The target was the Activator of Hsp90 ATPase homologue 1/2-like C-terminal domain-containing protein.

Target sequence: MPDSFTISATIPASPRAVYESWLDSSRHGDMTGSDATVDARVGGLFTAWDGYIEGTTRELAANQRIVQEWRTSEFPPGAPDSRLELTLEAVGGACRLTLKHTALPDGDGPKYRQGWEDYYFKPMKEYFARLAQNDRKQPRAAKPAKKEKPARSPRKAKASKKKA

Starting minibinder: QLPRSQLSPREQRRYDFYYWLFNQNPDFRRFYLRNGGGGRDDFDFFDGFRIYARYRRWLRRQRRRQRRRQ

This is the structural model for those sequences.
């Protein structure tokens, strides 16, 4: 019997930022800390998490909804792709990301649900929080470059070199 | 062949992912061991990442060969 679940997270970014980052190869990879490739169109192929995840995009509604066929290298041979449905809703300047994952291999629901929490929602929250923090820091009046103190010792540059 | 504790937080997440996969996927585990990976006690992030990339390419080749035979 196929397995399924629905989970949600609040992401500190607009639905547009989340939507565009999901569908961009570079930003998807930056969010997760891994490699992704995305052909961002209906019928487009994608990979994520260094190729562990792959699939095909089946529906796009700008900034609102993404539907993808989805599988991993751990799906049994010949198993059909699962179905991933993302819904993005604005909530007070943030995005409520709802993820419905259906047609998973029998018994695999708890594993993939935990995987979404650990390898997507958590790093996505960190990623977008860091971007928002960097935006606040970028106003020139707050943090001029001269505060980096050019008189810092050259030892900091050498401390990045490791010893065998 | 850095130990996990010397990796950055992002590298640690990637390490944990490949170590989990190694323990959960017997086909990847066998491929990893045959392709120069250490055993469970010597699991290394760079070996896990590199060998998984080779494993994925190998899988794609096997799927293409099976389709041609069918």
């Amino acid at each position: 019997m196929p397995d399924s679940f629905t989970i949600s997270a609040t992401i500190p970014a607009s639905p547009r930022a989340v939507y565009e980052s999901w569908l961009d190869s570079s930003r998807h990879g930056d969010m997760t800390g891994s490699d992704a490739t995305v052909d961002a169109r209906v019928g487009g192929l994608f990979t994520a998490w260094d190729g562990y995840i792959e699939g095909t995009t089946r529906e796009l509604a700008a900034n609102q909804r993404i539907v993808q066929e989805w599988r991993t290298s751990e799906f049994p041979p010949g198993a059909p792709d699962s179905r991933l449905e993302l819904t993005l809703e604005a909530v007070g300047g943030a995005c409520r990301l709802t993820l419905k994952h259906t047609a998973l291999p029998d018994g695999d629901g708890p594993k993939y649900r935990q995987g979404w929490e650990d390898y997507y929602f958590k790093p996505m929250k960190e990623y977008f929080a860091r971007l928002a923090q960097n935006d606040r820091k970028q106003p020139r009046a707050a943090k001029p470059a001269k505060k980096e103190k050019p008189a810092r010792s050259p030892r900091k540059a050498k401390a990045s070199k490791k010893k065998a | 062949q850095l130990p996990r504790s010397q990796l950055s937080p992002r590298e640690q997440r990637r390490y944990d992912f490949y170590y989990w996969l190694f323990n959960q996927n017997p086909d990847f585990r066998r491929f990893y061991l045959r392709n120069g990976g250490g055993g469970r006690d010597d699991f290394d992030f760079f070996d896990g990442f590199r060998i998984y990339a080779r494993y994925r390419r190998w899988l794609r080749r096997q799927r293409r060969r099976q389709r041609r035979r069918q």

All structures and binding outcomes here are computed predictions, and none has been checked by experiment.

## Trial 1: R56L

Binder Arg56, in helix 3, had no assignable contacts because the starting design could not be placed reliably. In the R56L variant, predicted recognition of the target was greatly improved, making it the baseline. Leu56 rested against target Gly51, probably because glycine leaves backbone exposed for a nonpolar side chain to cover.

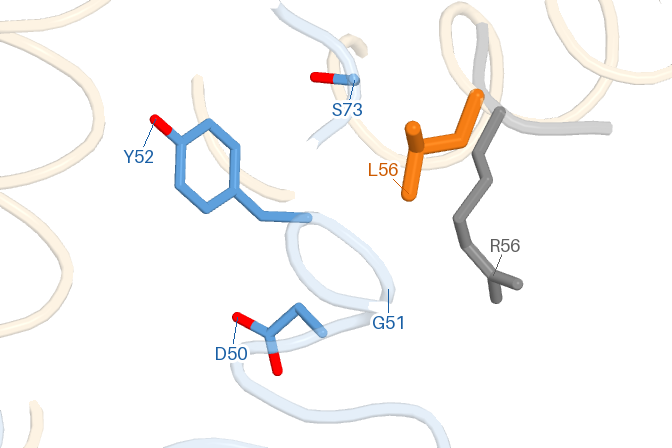
R56L (old side chain gray, new orange) with target Asp50, Gly51, Tyr52 and Ser73 in blue. Each close-up shows one of several predicted models, with close polar atoms joined by dashes; some don't hold up in repeat predictions, and the text doesn't count them.

## Trial 2: R54L

Binder Arg54, also in helix 3, made no lasting target contact. The R54L variant was predicted to bind far less strongly than the baseline. Its placement became uncertain, which the contacts did not explain.

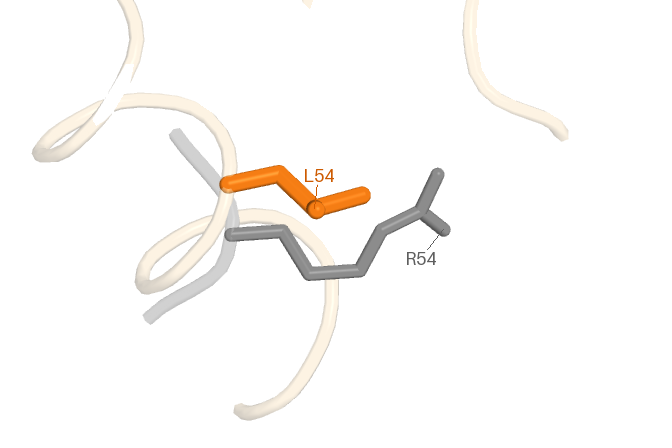
R54L, with no target residue close enough to draw.

## Trial 3: Q24T

Binder Gln24, in helix 1, hydrogen-bonded to target Glu74. With Q24T, the modelled association deteriorated sharply. No dependable binding mode remained, perhaps because the shorter, branched threonine could not reach that carboxylate.

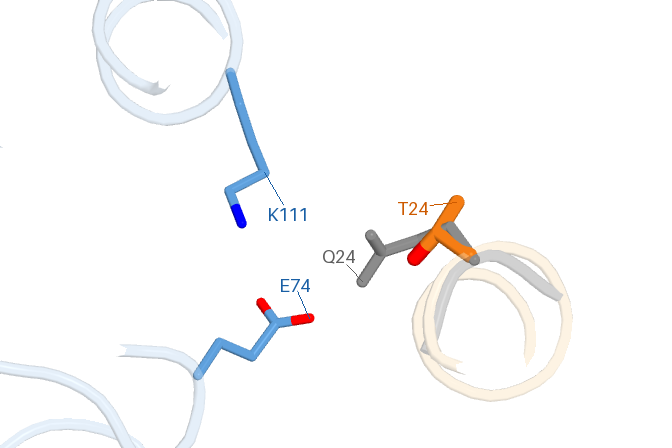
Q24T laid onto the earlier pose, with target Glu74 and Lys111.

## Trial 4: Q24N and L56R

Binder Gln24 bonded to target Glu74, while binder Leu56 covered target Gly51. The predicted interaction between the target and the Q24N/L56R variant suffered badly. The binder's position was again unresolved. Undoing R56L plausibly sufficed, although the shorter amide may have contributed.

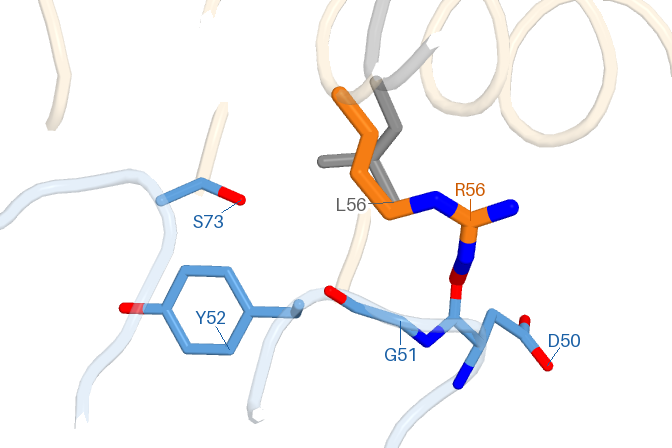
L56R with target Asp50, Gly51, Tyr52 and Ser73.

## Trial 5: Q6W and R14N

The binder's loop residue Gln6 had no regular partner, whereas its helix 1 Arg14 formed salt bridges with target Asp35 and Asp50 and hydrogen-bonded to the target's Gly33 backbone. In the Q6W/R14N variant, computed recognition was much poorer than in the baseline. No reliable complex emerged. The lost charge was the likelier cause, but neither change was tested alone.

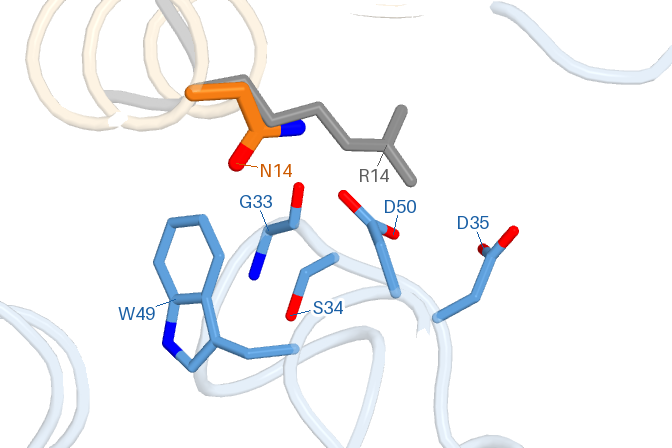
R14N laid onto the earlier pose, with target Gly33, Ser34, Asp35, Trp49 and Asp50.

## Trial 6: Y18R and L59F

Binder Tyr18 (helix 1) lay against target Asp50 and hydrogen-bonded to it, and binder Leu59 (helix 3) touched target Ser73. The Y18R/L59F variant was expected to bind much more weakly. It had no clear placement, possibly through loss of the tyrosine's fit, crowding by phenylalanine, or both.

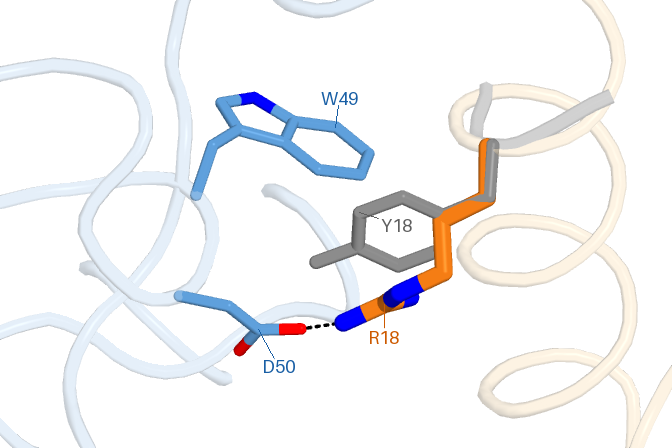
Y18R with target Trp49 and Asp50.

## Trial 7: Y52F

Binder Tyr52, in helix 3, packed against the target's own Tyr52 and hydrogen-bonded to target Ser73. With Y52F, the modelled association improved, and the change was carried forward. The binder shifted, with Phe52 meeting target Asp50 and Tyr52. Removing the hydroxyl may have freed the ring to settle more comfortably.

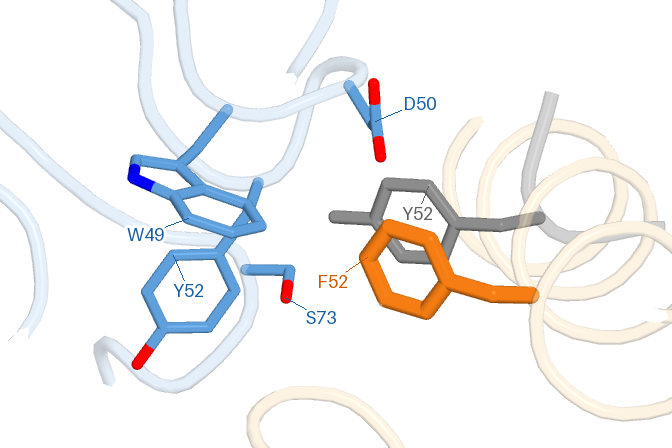
Y52F with target Trp49, Asp50, Tyr52 and Ser73.

## Trial 8: R34A

Binder Arg34, in helix 2, had no persistent target contact. The predicted interaction was essentially unaffected by R34A, so the baseline stayed. Alanine found no partner either, suggesting a position outside the interface. Elsewhere, binder Arg13 came near the similarly charged target Arg130.

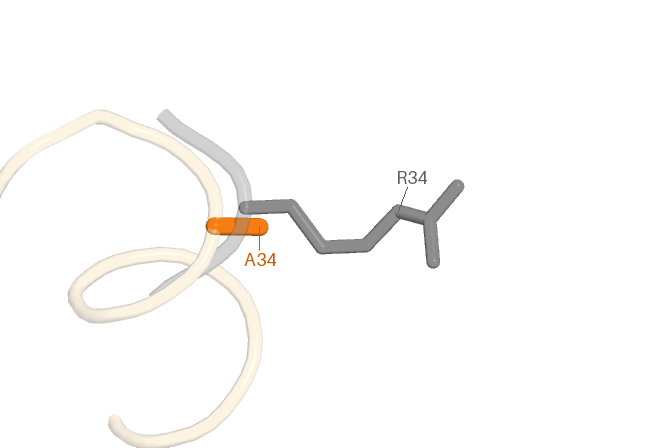
R34A, with no target residue within drawing range.

## Trial 9: R14Y

Binder Arg14 now leaned on target Ser34 and Trp49 while still bridging target Asp35 and Asp50. In the R14Y variant, predicted recognition fell far below the baseline. The binder could not be located with confidence. As with asparagine earlier, a neutral side chain probably could not satisfy this acidic patch.

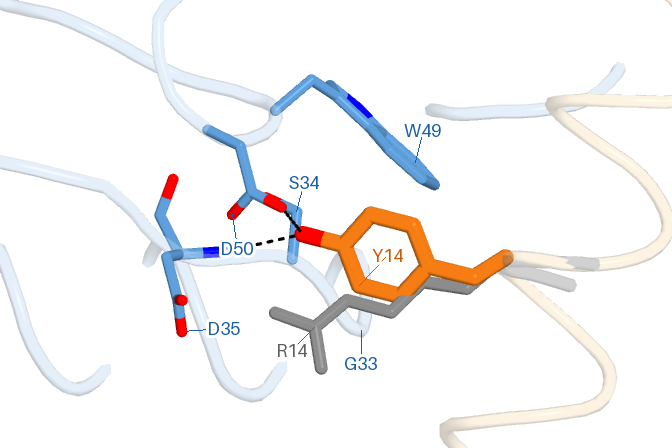
R14Y with target Gly33, Ser34, Asp35, Trp49 and Asp50.

## Trial 10: Y18I

Binder Tyr18 hydrogen-bonded to target Asp50. The Y18I variant was predicted to bind far less strongly. Its binding mode was undefined. Isoleucine's side chain cannot donate a hydrogen bond, and the earlier arginine variant hinted that ring shape might matter too.

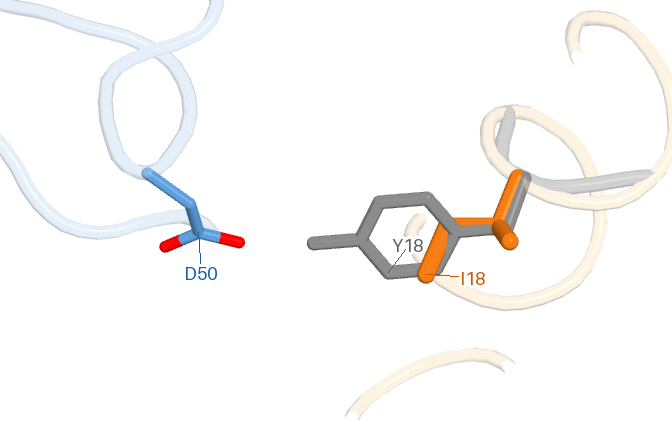
Y18I with target Asp50.

## Trial 11: S5D and N25D

In the binder's loops, Ser5 had no stable partner, and Asn25 touched and hydrogen-bonded to target Glu74. With S5D and N25D, the computed association improved, and both joined the baseline.

Binder Asp5 stayed unengaged, while Asp25 lay against target Glu74 despite their like charges. Binder Asp16 gained a backbone hydrogen bond to target Tyr119, binder Leu21 reached target Tyr52, and binder Arg14 left target Ser34. The gains may have outweighed the repulsion, but neither change could be credited alone.

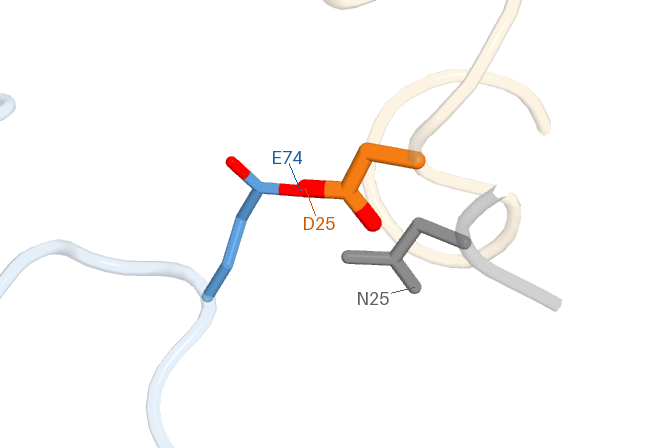
N25D with target Glu74.

## Trial 12: Q24T

Binder Gln24 still hydrogen-bonded to target Glu74 in this baseline. The modelled interaction between the target and the Q24T variant suffered. Thr24 held no lasting contact, and the binder shifted, its Arg14 regaining target Ser34 while its Asp16 lost target Tyr119. Glutamine's reach again seemed important.

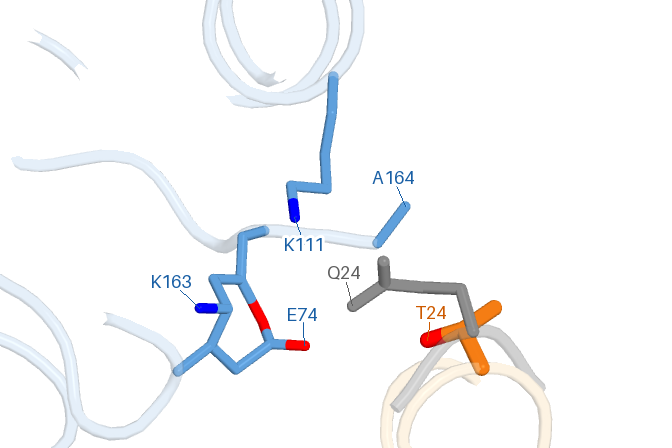
Q24T with target Glu74, Lys111, Lys163 and Ala164.

## Trial 13: F46P

Binder Phe46 sat in a loop without consistently touching the target. In the F46P variant, predicted recognition was improved, giving a new baseline. Pro46 was also unengaged, but binder Arg10 and Tyr18 gained hydrogen bonds to the backbones of target Ser34 and Trp49, respectively. Proline may have helped indirectly by stiffening the loop.

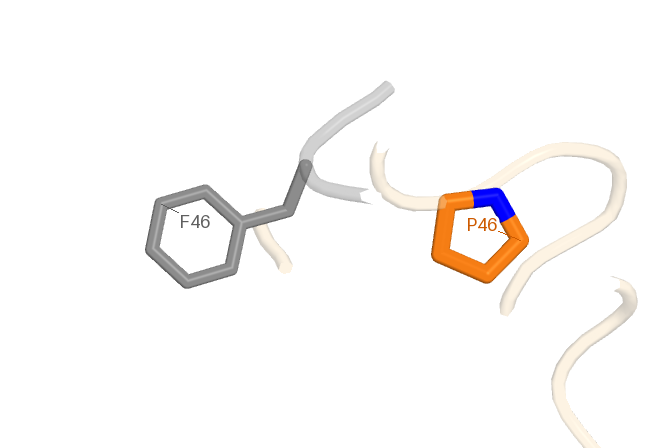
F46P with the old binder laid onto the new pose and no target residue near enough to draw.

## Trial 14: Q6E

Binder Gln6 still lacked a regular target partner. The Q6E variant was expected to bind about as strongly as the baseline and was not kept. Glu6 likewise made no steady contact, which probably explained the tolerance.

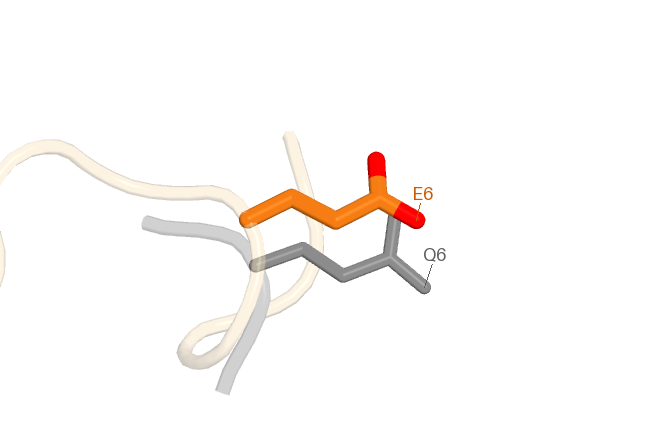
Q6E, with no target residue close enough to show.

## Trial 15: R13E

Binder Arg13, in helix 1, lay across target Trp49 and Pro123 and formed a salt bridge with target Glu126. With R13E, the predicted association deteriorated markedly. Glu13 kept only the Trp49 contact, and binder Tyr18 lost its bond to that residue's backbone. Reversing the charge likely replaced attraction to Glu126 with repulsion.

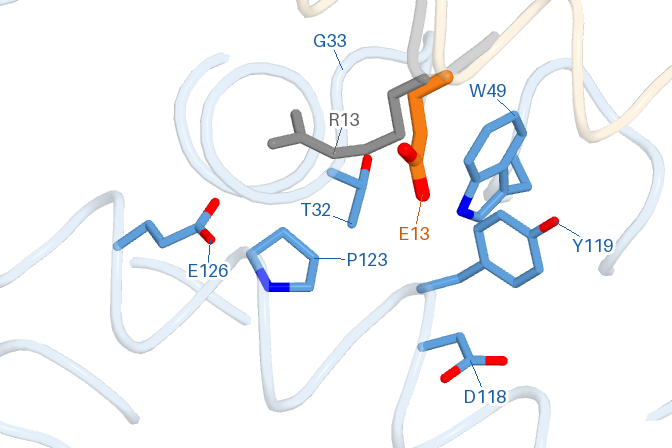
R13E with target residues including Trp49, Tyr119, Pro123 and Glu126.

## Trial 16: F17Y

Binder Phe17, in helix 1, nestled among target Trp49, Tyr52 and Tyr119. The computed interaction between the target and the F17Y variant suffered heavily. No trustworthy placement remained, suggesting that this aromatic pocket had no room or partner for a hydroxyl.

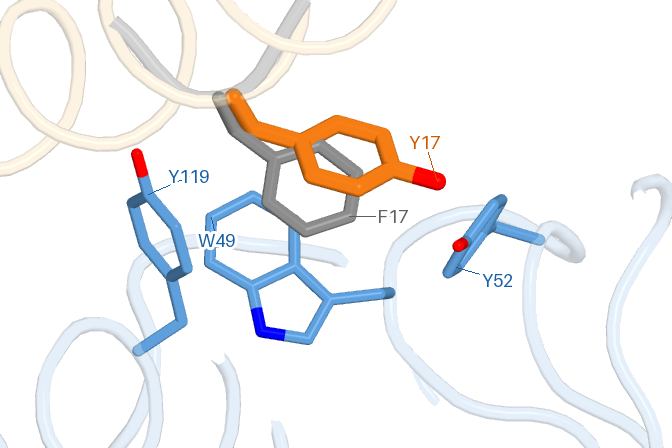
F17Y laid onto the earlier pose, with target Trp49, Tyr52 and Tyr119.

## Trial 17: D25S

Binder Asp25 sat against the likewise negative target Glu74. In the D25S variant, modelled recognition was poorer than in the baseline. Ser25 only grazed Glu74, and binder Tyr18 lost its bond to the target's Trp49 backbone. Reduced packing may have cost more than removing the repulsion gained.

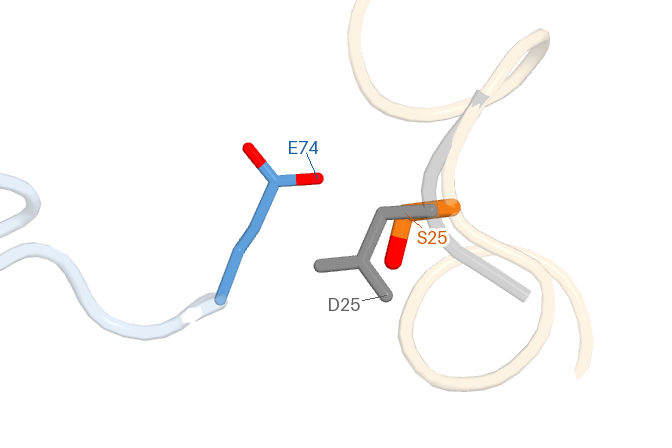
D25S with target Glu74, the old binder laid onto the new pose.

## Trial 18: D25E

This change lengthened binder Asp25, the acid resting on target Glu74. The D25E variant was predicted to bind much less strongly. Glu25 remained against Glu74, but binder Tyr18 lost its bond to target Trp49, and binder Leu21 came off target Tyr52. The longer acid may have nudged helix 1 out of position.

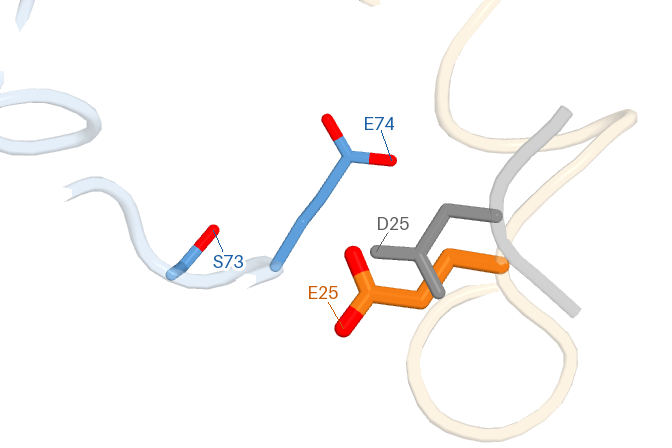
D25E with target Ser73 and Glu74.

## Trial 19: F17S and F52N

Binder Phe17 contacted target Trp49, Tyr52 and Tyr119, and binder Phe52 also pressed on target Tyr52. With F17S and F52N, the modelled association deteriorated severely. The complex was no longer well defined. Small polar side chains presumably could not replace the aromatic packing, though their effects were not separated.

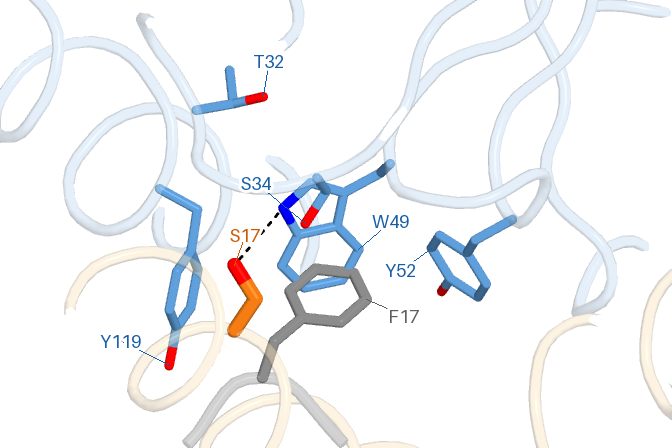
F17S with target Thr32, Ser34, Trp49, Tyr52 and Tyr119.

## What this target wants

The best design carried S5D, N25D, F46P, Y52F and R56L. It had a confidently modelled interface and was predicted to bind far better than the start.

Final sequence: QLPRDQLSPREQRRYDFYYWLFNQDPDFRRFYLRNGGGGRDDFDFPDGFRIFARYLRWLRRQRRRQRRRQ

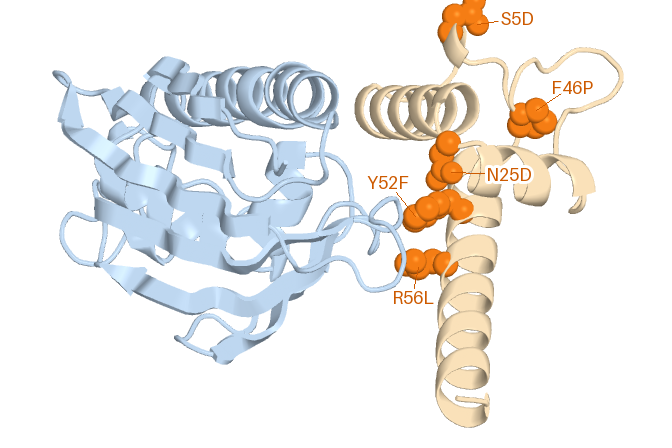
The final complex, with the target pale blue, the binder pale orange and side chains that differ from the start as orange spheres.

The predictions favored arginines on binder helix 1 facing the target's acids: Arg10 to Asp30 and Asp35, Arg13 to Glu126, and Arg14 to Asp35 and Asp50. On the same helix, they favored Phe17 in the aromatic pocket, Tyr18 bonding to target Trp49 and Asp50, and Gln24 reaching target Glu74. Binder Trp20 and Leu21 added packing but were never varied.

On binder helix 3, they favored nonpolar side chains, with Phe52 against target Tyr52 and Leu56 over target Gly51. Binder Phe49 and Arg60, also never varied, met target Asp50 and Glu54, respectively. In the binder's loops, proline was preferred to phenylalanine at 46, and aspartate to serine or glutamate at 25.

The predictions argued against removing the binder's positive charge at 13 or 14, adding a hydroxyl at 17, replacing Tyr18 or shortening Gln24. They also disfavored leucine at 54, so a residue without target contacts should not be assumed free to change.